Researcher: What is the target, and where does the binder sit?

Modeller: It is a GTP-binding protein from Myxococcia, possibly just one domain. The site comprises a helix near the C-terminus, an adjacent strand and nearby loops. The structures and effects discussed here come from a structural model: they are plausible predictions, unverified by experiment.

Researcher: The binder is a nanobody, and both chains are numbered sequentially, with no antibody scheme.

Target: MATVDLRRNVLVLKVVLTGPPAVGKSTRLEQLGEAGRSERFGSTLSGPTRMAALPLTSEREGRAVEVEVYEWHGAEKADIRAKGLFVGLDGLIYVADAREDRYVDTVGQLDYFVEVAGKSKVQRLPGLLVLGQMDEGFLRLPTLAPKLKGPTWSAKLEAPVDDAAPFVEAVRVFGEVMLARNL

Starting binder: QVQLVETGGGLVQAGGSLRLSCAASGRTSDIVAMAWFRQAPGTEREFVALIVGPSRTYYADSVKGRFVISRDNDKNMAYLQMNSLKSEDTAIYYCGAFDGLEISASGKFYGVNYWGQGTQVTVSS

In silico complex, binder last:
Amino acid sequence: MATVDLRRNVLVLKVVLTGPPAVGKSTRLEQLGEAGRSERFGSTLSGPTRMAALPLTSEREGRAVEVEVYEWHGAEKADIRAKGLFVGLDGLIYVADAREDRYVDTVGQLDYFVEVAGKSKVQRLPGLLVLGQMDEGFLRLPTLAPKLKGPTWSAKLEAPVDDAAPFVEAVRVFGEVMLARNL
Amino acid sequence: QVQLVETGGGLVQAGGSLRLSCAASGRTSDIVAMAWFRQAPGTEREFVALIVGPSRTYYADSVKGRFVISRDNDKNMAYLQMNSLKSEDTAIYYCGAFDGLEISASGKFYGVNYWGQGTQVTVSS
């Protein structure tokens, strides 16, 4: 459920970005922060967590709309802090690993997110699935996406990590989808 | 299932205007985006315009500045306002709906899930 930040008069769509290690999660978050704004947080909301916010062009009820994307590494078993991060979650950005020998990590990290966030919550959650590696022999989305269960993949992107523009645009598109679902 | 019905096609003089409508029915709550495509005889179906959510729009270069895609207040209707029509705009126009968007690195959108039957637009000199 989207929330209103009364101090800024902004409607906020809350999103978590996660994925297995070494798929460029931090780079993707930095790309969003450069296109919009970024912050670092202490433990009360999300622990030592990075956030990027990206404005949408749409408005709702006279308010600007923002997508706030919180990075979640998922390497730690600190369930209490992770559960606080997932309160009021409107969507998921999942960065998958296209390397065939990393398949178990890609599926495993999503399964872990589902376990921590709650299966029924995740099943109602729209997702943006991102695949950043297009090299010969790597897995592609038609093969990989059906194996990534949990959220509804409302948007999917295949784009290299070193090119910020397609990813930033995909997040804007995904924001419009999430906004439409929160009417 | 989602059903799409286009209306508003017809014969129009070059330089004229025409407005196409697309009505969606069925499980419309699953629709995340709506689009228009067109197909002239002997060609492949080509992208014309897309609307995602309430206001985010995309256009083929050939129609930018002349065509406007919009969506009605309940998101079950999409419209294509076609202005300054040219003979090369003659085609069957198809409404498409997406229940999930696939985006390429070049910004192309794939994965139309539902198609209408099409409406003929003919632009005469």

Each round is compared with the reference, the best design so far. True or false: I103P/A105Y would boost the binder's affinity.

Modeller: False; predicted affinity falls sharply, and no reliable pose emerges. In the binder's CDR3, I103 and A105 form backbone hydrogen bonds with target K156 and E158, and I103 rests against L157, A170 and V173. Proline lacks an amide hydrogen and could disrupt this strand pairing, though the bulky tyrosine may also contribute.

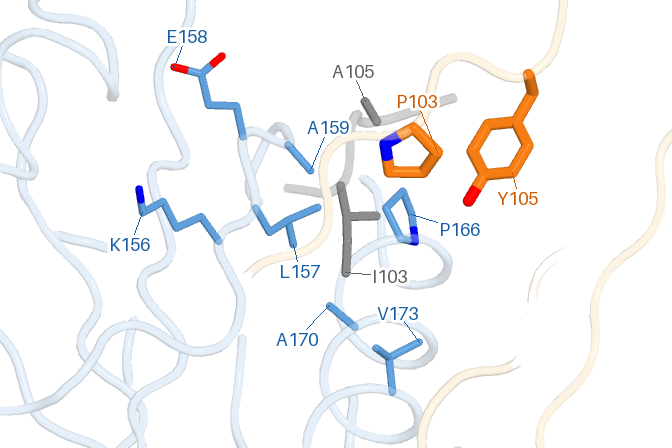
I103P/A105Y laid onto the earlier pose near target K156 to A159, A170 and V173, with old side chains gray, new ones orange and target residues blue. Dashes in these pictures mark polar contacts in a single prediction; some don't hold up in repeat predictions, and the text doesn't count them.

Researcher: After R56H/A105M, does the binder hold on more or less avidly?

Modeller: Apparently neither; predicted binding is about level. In CDR2, histidine trades R56's salt bridge with target E169 for hydrogen bonds to E169 and T57, and removes a positive charge beside target R172. M105 keeps the backbone bond and reaches target P160. The starting design remains the reference.

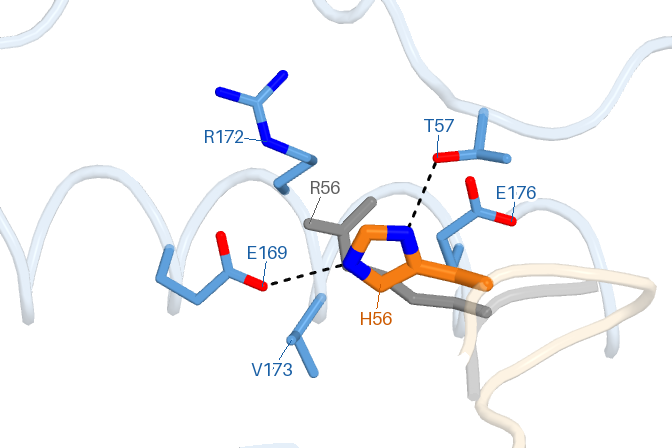
R56H beside target T57, E169, R172, V173 and E176.

Researcher: What would you expect Y58L/G100E to do to binding strength?

Modeller: Probably weaken it greatly; the model finds no convincing pose. Leucine cannot reproduce binder Y58's hydrogen bond to target E169, and may cover V173 less well. Glutamate adds charge where binder G100 grazes target W153 and S154. Either could be responsible.

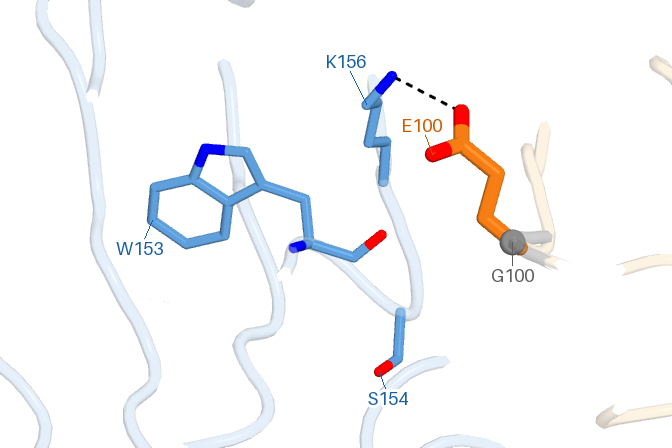
G100E near target W153, S154 and K156.

Researcher: Can E102I be regarded as beneficial for engaging the target?

Modeller: No, it is predicted to be inconsequential. Binder E102 forms a salt bridge with target K156, whereas isoleucine only brushes K156 and L141. The bridge seems dispensable, perhaps because water competes for both charges.

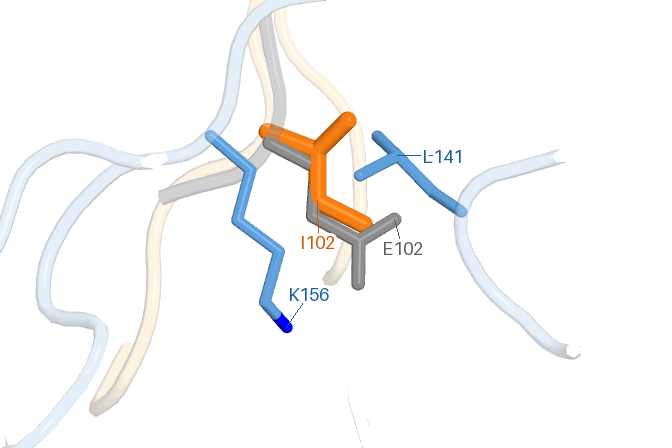
E102I beside target L141 and K156.

Researcher: Does G53A/F98Y do anything to binding?

Modeller: Yes, it strengthens predicted binding and becomes the reference. Binder G53 hardly reaches the target helix, while alanine's methyl rests on E176. Nearby, binder S55 gains a hydrogen bond to target T57. Residue 98 has no lasting target contact either way, so any effect there is presumably indirect, and the credit cannot be divided.

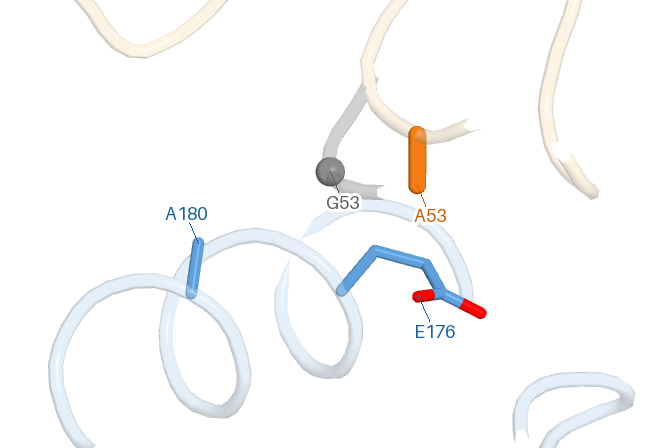
G53A beside target E176 and A180.

Researcher: After A53Y, does the binder attach better than before?

Modeller: No, far less well in the prediction, with no dependable pose. Binder A53 already lies against target E176, so there is probably no room for an aromatic ring.

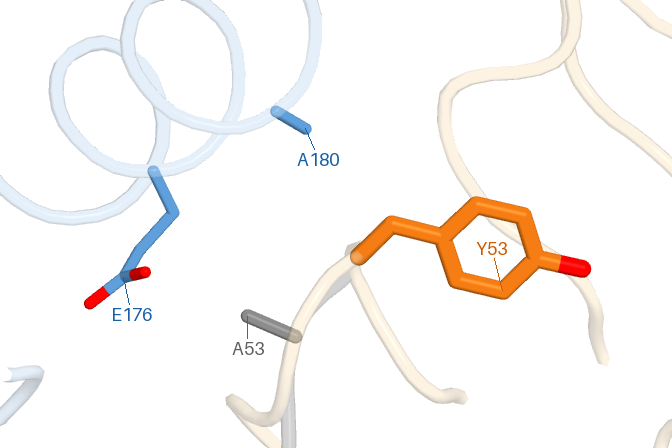
A53Y near target E176 and A180.

Researcher: True or false: S55L/G100F would raise affinity.

Modeller: False; predicted affinity drops. Binder F100 spreads over target W153 through K156, but L55, although still touching target T57, loses serine's hydrogen bonds to T57, S58 and E176. The polar loss may outweigh the added surface, though the pair leaves that unproven.

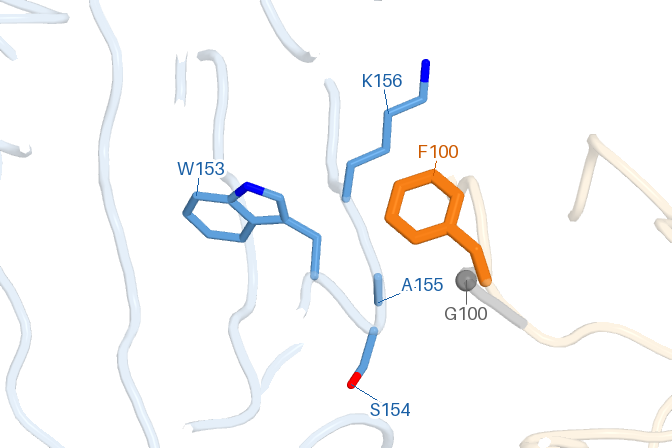
G100F against target W153, S154, A155 and K156.

Researcher: Is binding more or less avid after R56Y/L101T?

Modeller: Much less avid, it seems, as the model cannot settle on a pose. Tyrosine cannot supply binder R56's salt bridge to target E169. Binder L101 pairs its backbone with target S154 and K156, and threonine, which branches close to the backbone, might disturb that loop.

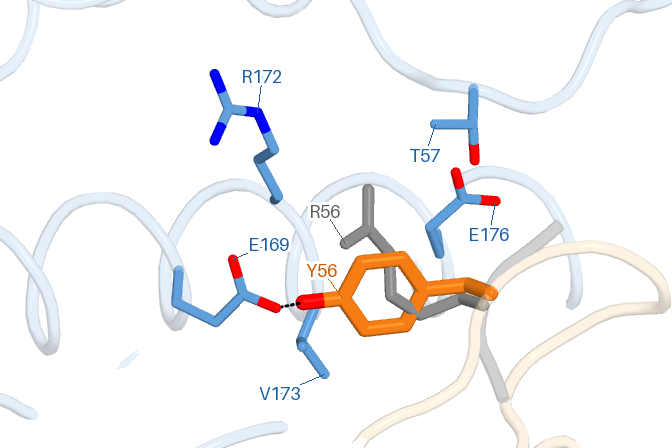
R56Y near target T57, E169, R172, V173 and E176.

Researcher: What should S55N/R56P do to the strength of binding?

Modeller: Probably weaken it. Binder N55 only skims the residues that serine bonded to. P56 touches target E176 but gives up arginine's contacts with E169, R172 and V173, and binder A53 slips off E176. CDR2 seems to lose much of its hold.

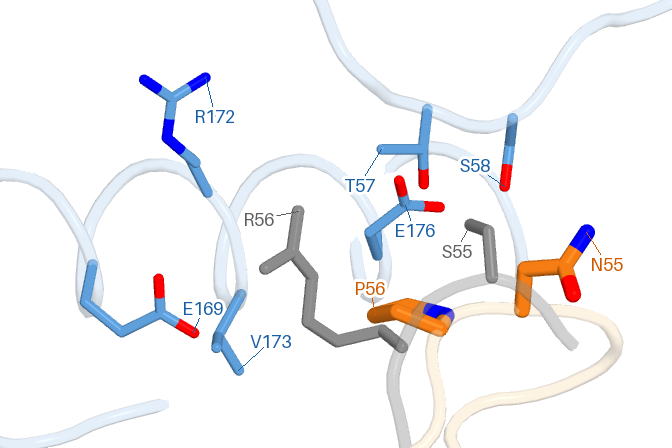
S55N/R56P near target T57, S58, E169, R172, V173 and E176.

Researcher: Is D99E/G107L beneficial for engagement?

Modeller: Yes, the prediction improves, and this is the new reference. In CDR3, L107 lies against target E169, where glycine had no steady contact. Residue 99 stays marginal, grazing target S154 and R181 instead of W153 and S154. Binder A53 and S55 lose some packing. Leucine's added surface is a plausible cause, but it is not tested alone.

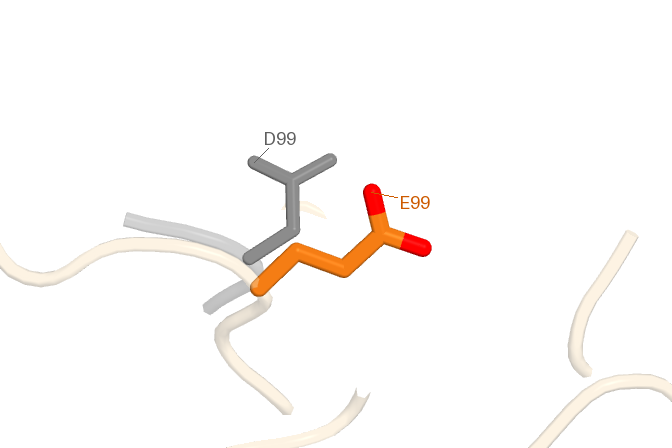
D99E, with no target residue close enough to be drawn.

Researcher: Does V32I/A53G affect binding at all?

Modeller: Not really; it is predicted to be neutral, so the reference stays. In CDR1, I32 keeps valine's contact with target V177 and adds S154, while G53 gives up alanine's faint touch on the helix. A small gain and loss may cancel, or neither may matter.

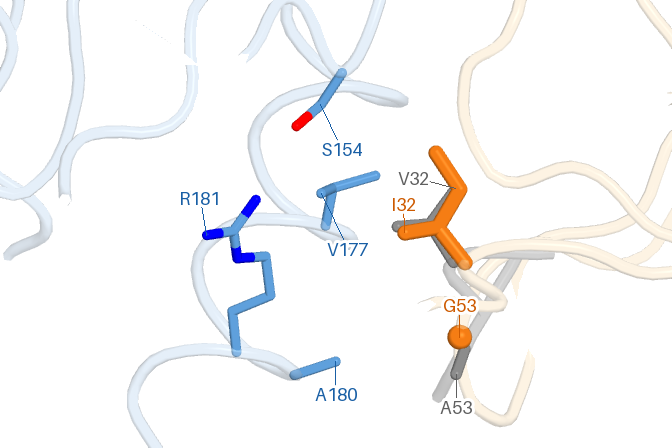
V32I/A53G near target S154, V177, A180 and R181.

Researcher: Does the binder attach better after V32F/I103V?

Modeller: No, predicted attachment is far poorer, without a trustworthy pose. Phenylalanine may be too large where binder V32 meets target V177. Valine may be too short to fill binder I103's place among target L157, A170 and V173. The two effects cannot be separated.

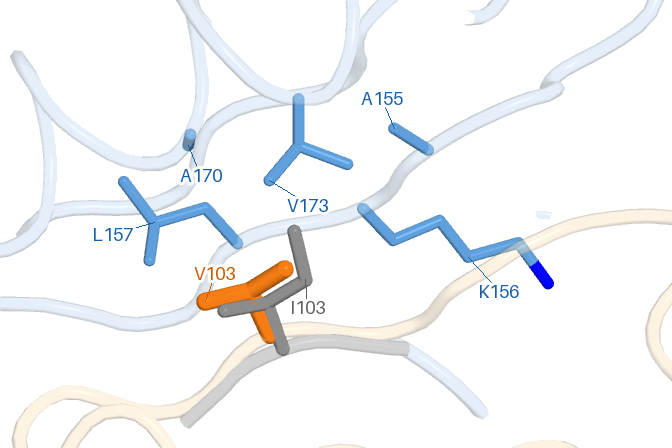
I103V near target A155, K156, L157, A170 and V173.

Researcher: True or false: P54R would increase affinity.

Modeller: True, predicted affinity rises, and the change joins the reference. Binder P54 lay on target E176 and L179; arginine instead reaches L183, and binder A53 returns to E176. Arginine also approaches the like-charged target R60, so charge hardly explains the gain. Removing proline may let CDR2 settle better.

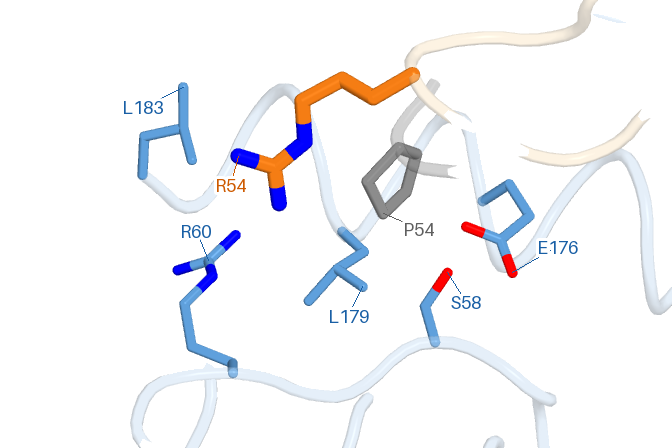
P54R near target S58, R60, E176, L179 and L183.

Researcher: More or less avid binding after Y58F/L101M?

Modeller: Less avid, the model suggests. Binder F58 still covers target E169 and V173 but lacks the hydroxyl that bonded to E169. M101 keeps its backbone bonds and touches V173, while binder R56 loses that contact. The missing hydroxyl is a reasonable suspect, though methionine may share the blame.

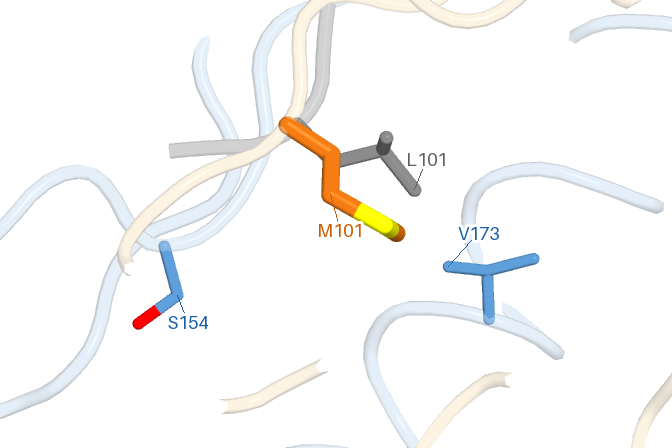
L101M beside target S154 and V173.

Researcher: What do you expect from R56L/L101T?

Modeller: Probably much weaker binding. Binder L56 retains contact with target R172, V173 and E176 but offers E169 no polar partner, and binder Y58 stops packing against E169. T101 keeps its backbone bonds. Since histidine was tolerated at 56, a hydrogen bond to E169 may suffice there. However, L101T appears in two heavy losses and could itself be costly.

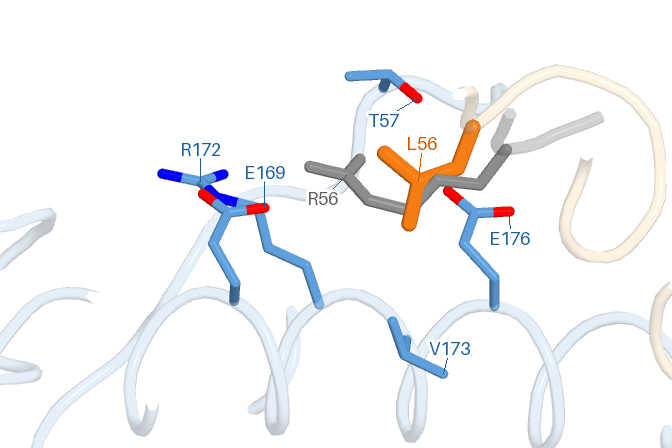
R56L beside target T57, E169, R172, V173 and E176.

Researcher: Can R54S be considered beneficial?

Modeller: No, it makes little predicted difference, and arginine stays. Serine loses the contact with target L183 but also the like charge near R60, and binder S55 gains a hydrogen bond to target E176. This fits the idea that leaving proline matters more than having arginine.

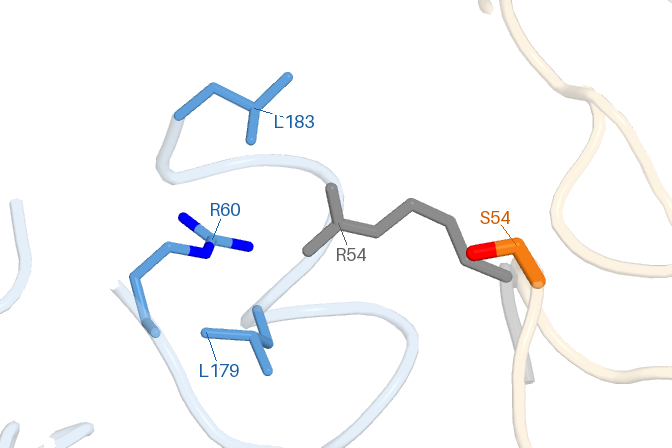
R54S near target R60, L179 and L183.

Researcher: Does G100T/I103L do anything to binding?

Modeller: Not really; the computed result is about even, so neither is kept. Binder T100 hydrogen-bonds to the backbone of target W153 and touches A155 and K156. L103 preserves the strand pairing and the A170 contact but loses L157 and V173. Threonine's gains may offset leucine's looser fit.

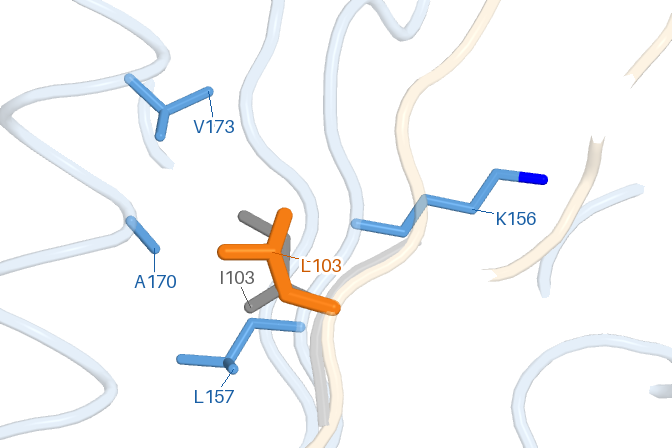
I103L beside target K156, L157, A170 and V173.

Researcher: After E99T/E102Q, does the binder attach any better?

Modeller: No, it is predicted to attach about as before. Binder residue 99 still only grazes target W153 and S154. Q102 gives up the salt bridge with target K156, again at no evident cost.

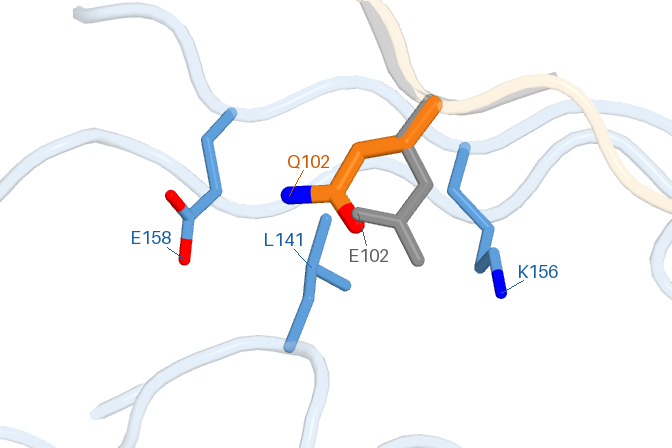
E102Q near target L141, K156 and E158.

Researcher: Which design comes out best overall?

Modeller: The one carrying G53A/P54R/F98Y/D99E/G107L. It is predicted to bind far better than the start, with a confidently modelled interface.

Its sequence: QVQLVETGGGLVQAGGSLRLSCAASGRTSDIVAMAWFRQAPGTEREFVALIVARSRTYYADSVKGRFVISRDNDKNMAYLQMNSLKSEDTAIYYCGAYEGLEISASLKFYGVNYWGQGTQVTVSS

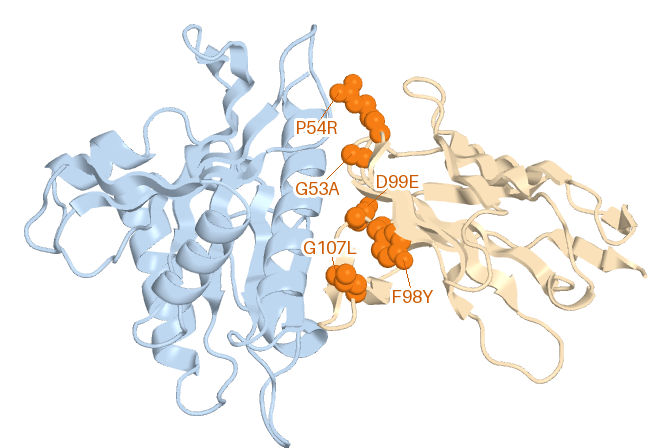
The whole final complex, with the target pale blue, the binder pale orange and side chains that differ from the start as orange spheres.

Researcher: What does this target want from a binder?

Modeller: The predictions favor a CDR3 that pairs through its backbone, at 101, 103 and 105, with target S154, K156 and E158. They favor keeping leucine at 101 and a hydrophobic residue of isoleucine's size at 103, facing target L157, A170 and V173. Along the target helix, they favor modest aliphatic residues at binder 32 and 52, and hydrogen-bond donors at 56 and 58 for target E169, with leucine at 107 alongside. Binder 53 should stay small, 54 seems to prefer a non-proline residue, and serine suits 55 beside the target's T57 and S58.

The salt bridge at binder 102 looks optional, and 99 is tolerant. The clearest thing to avoid is a large ring at 53. Evidence from paired changes also argues against proline or valine at 103, threonine at 101, phenylalanine at 32, and removing the polar groups at 55, 56 or 58.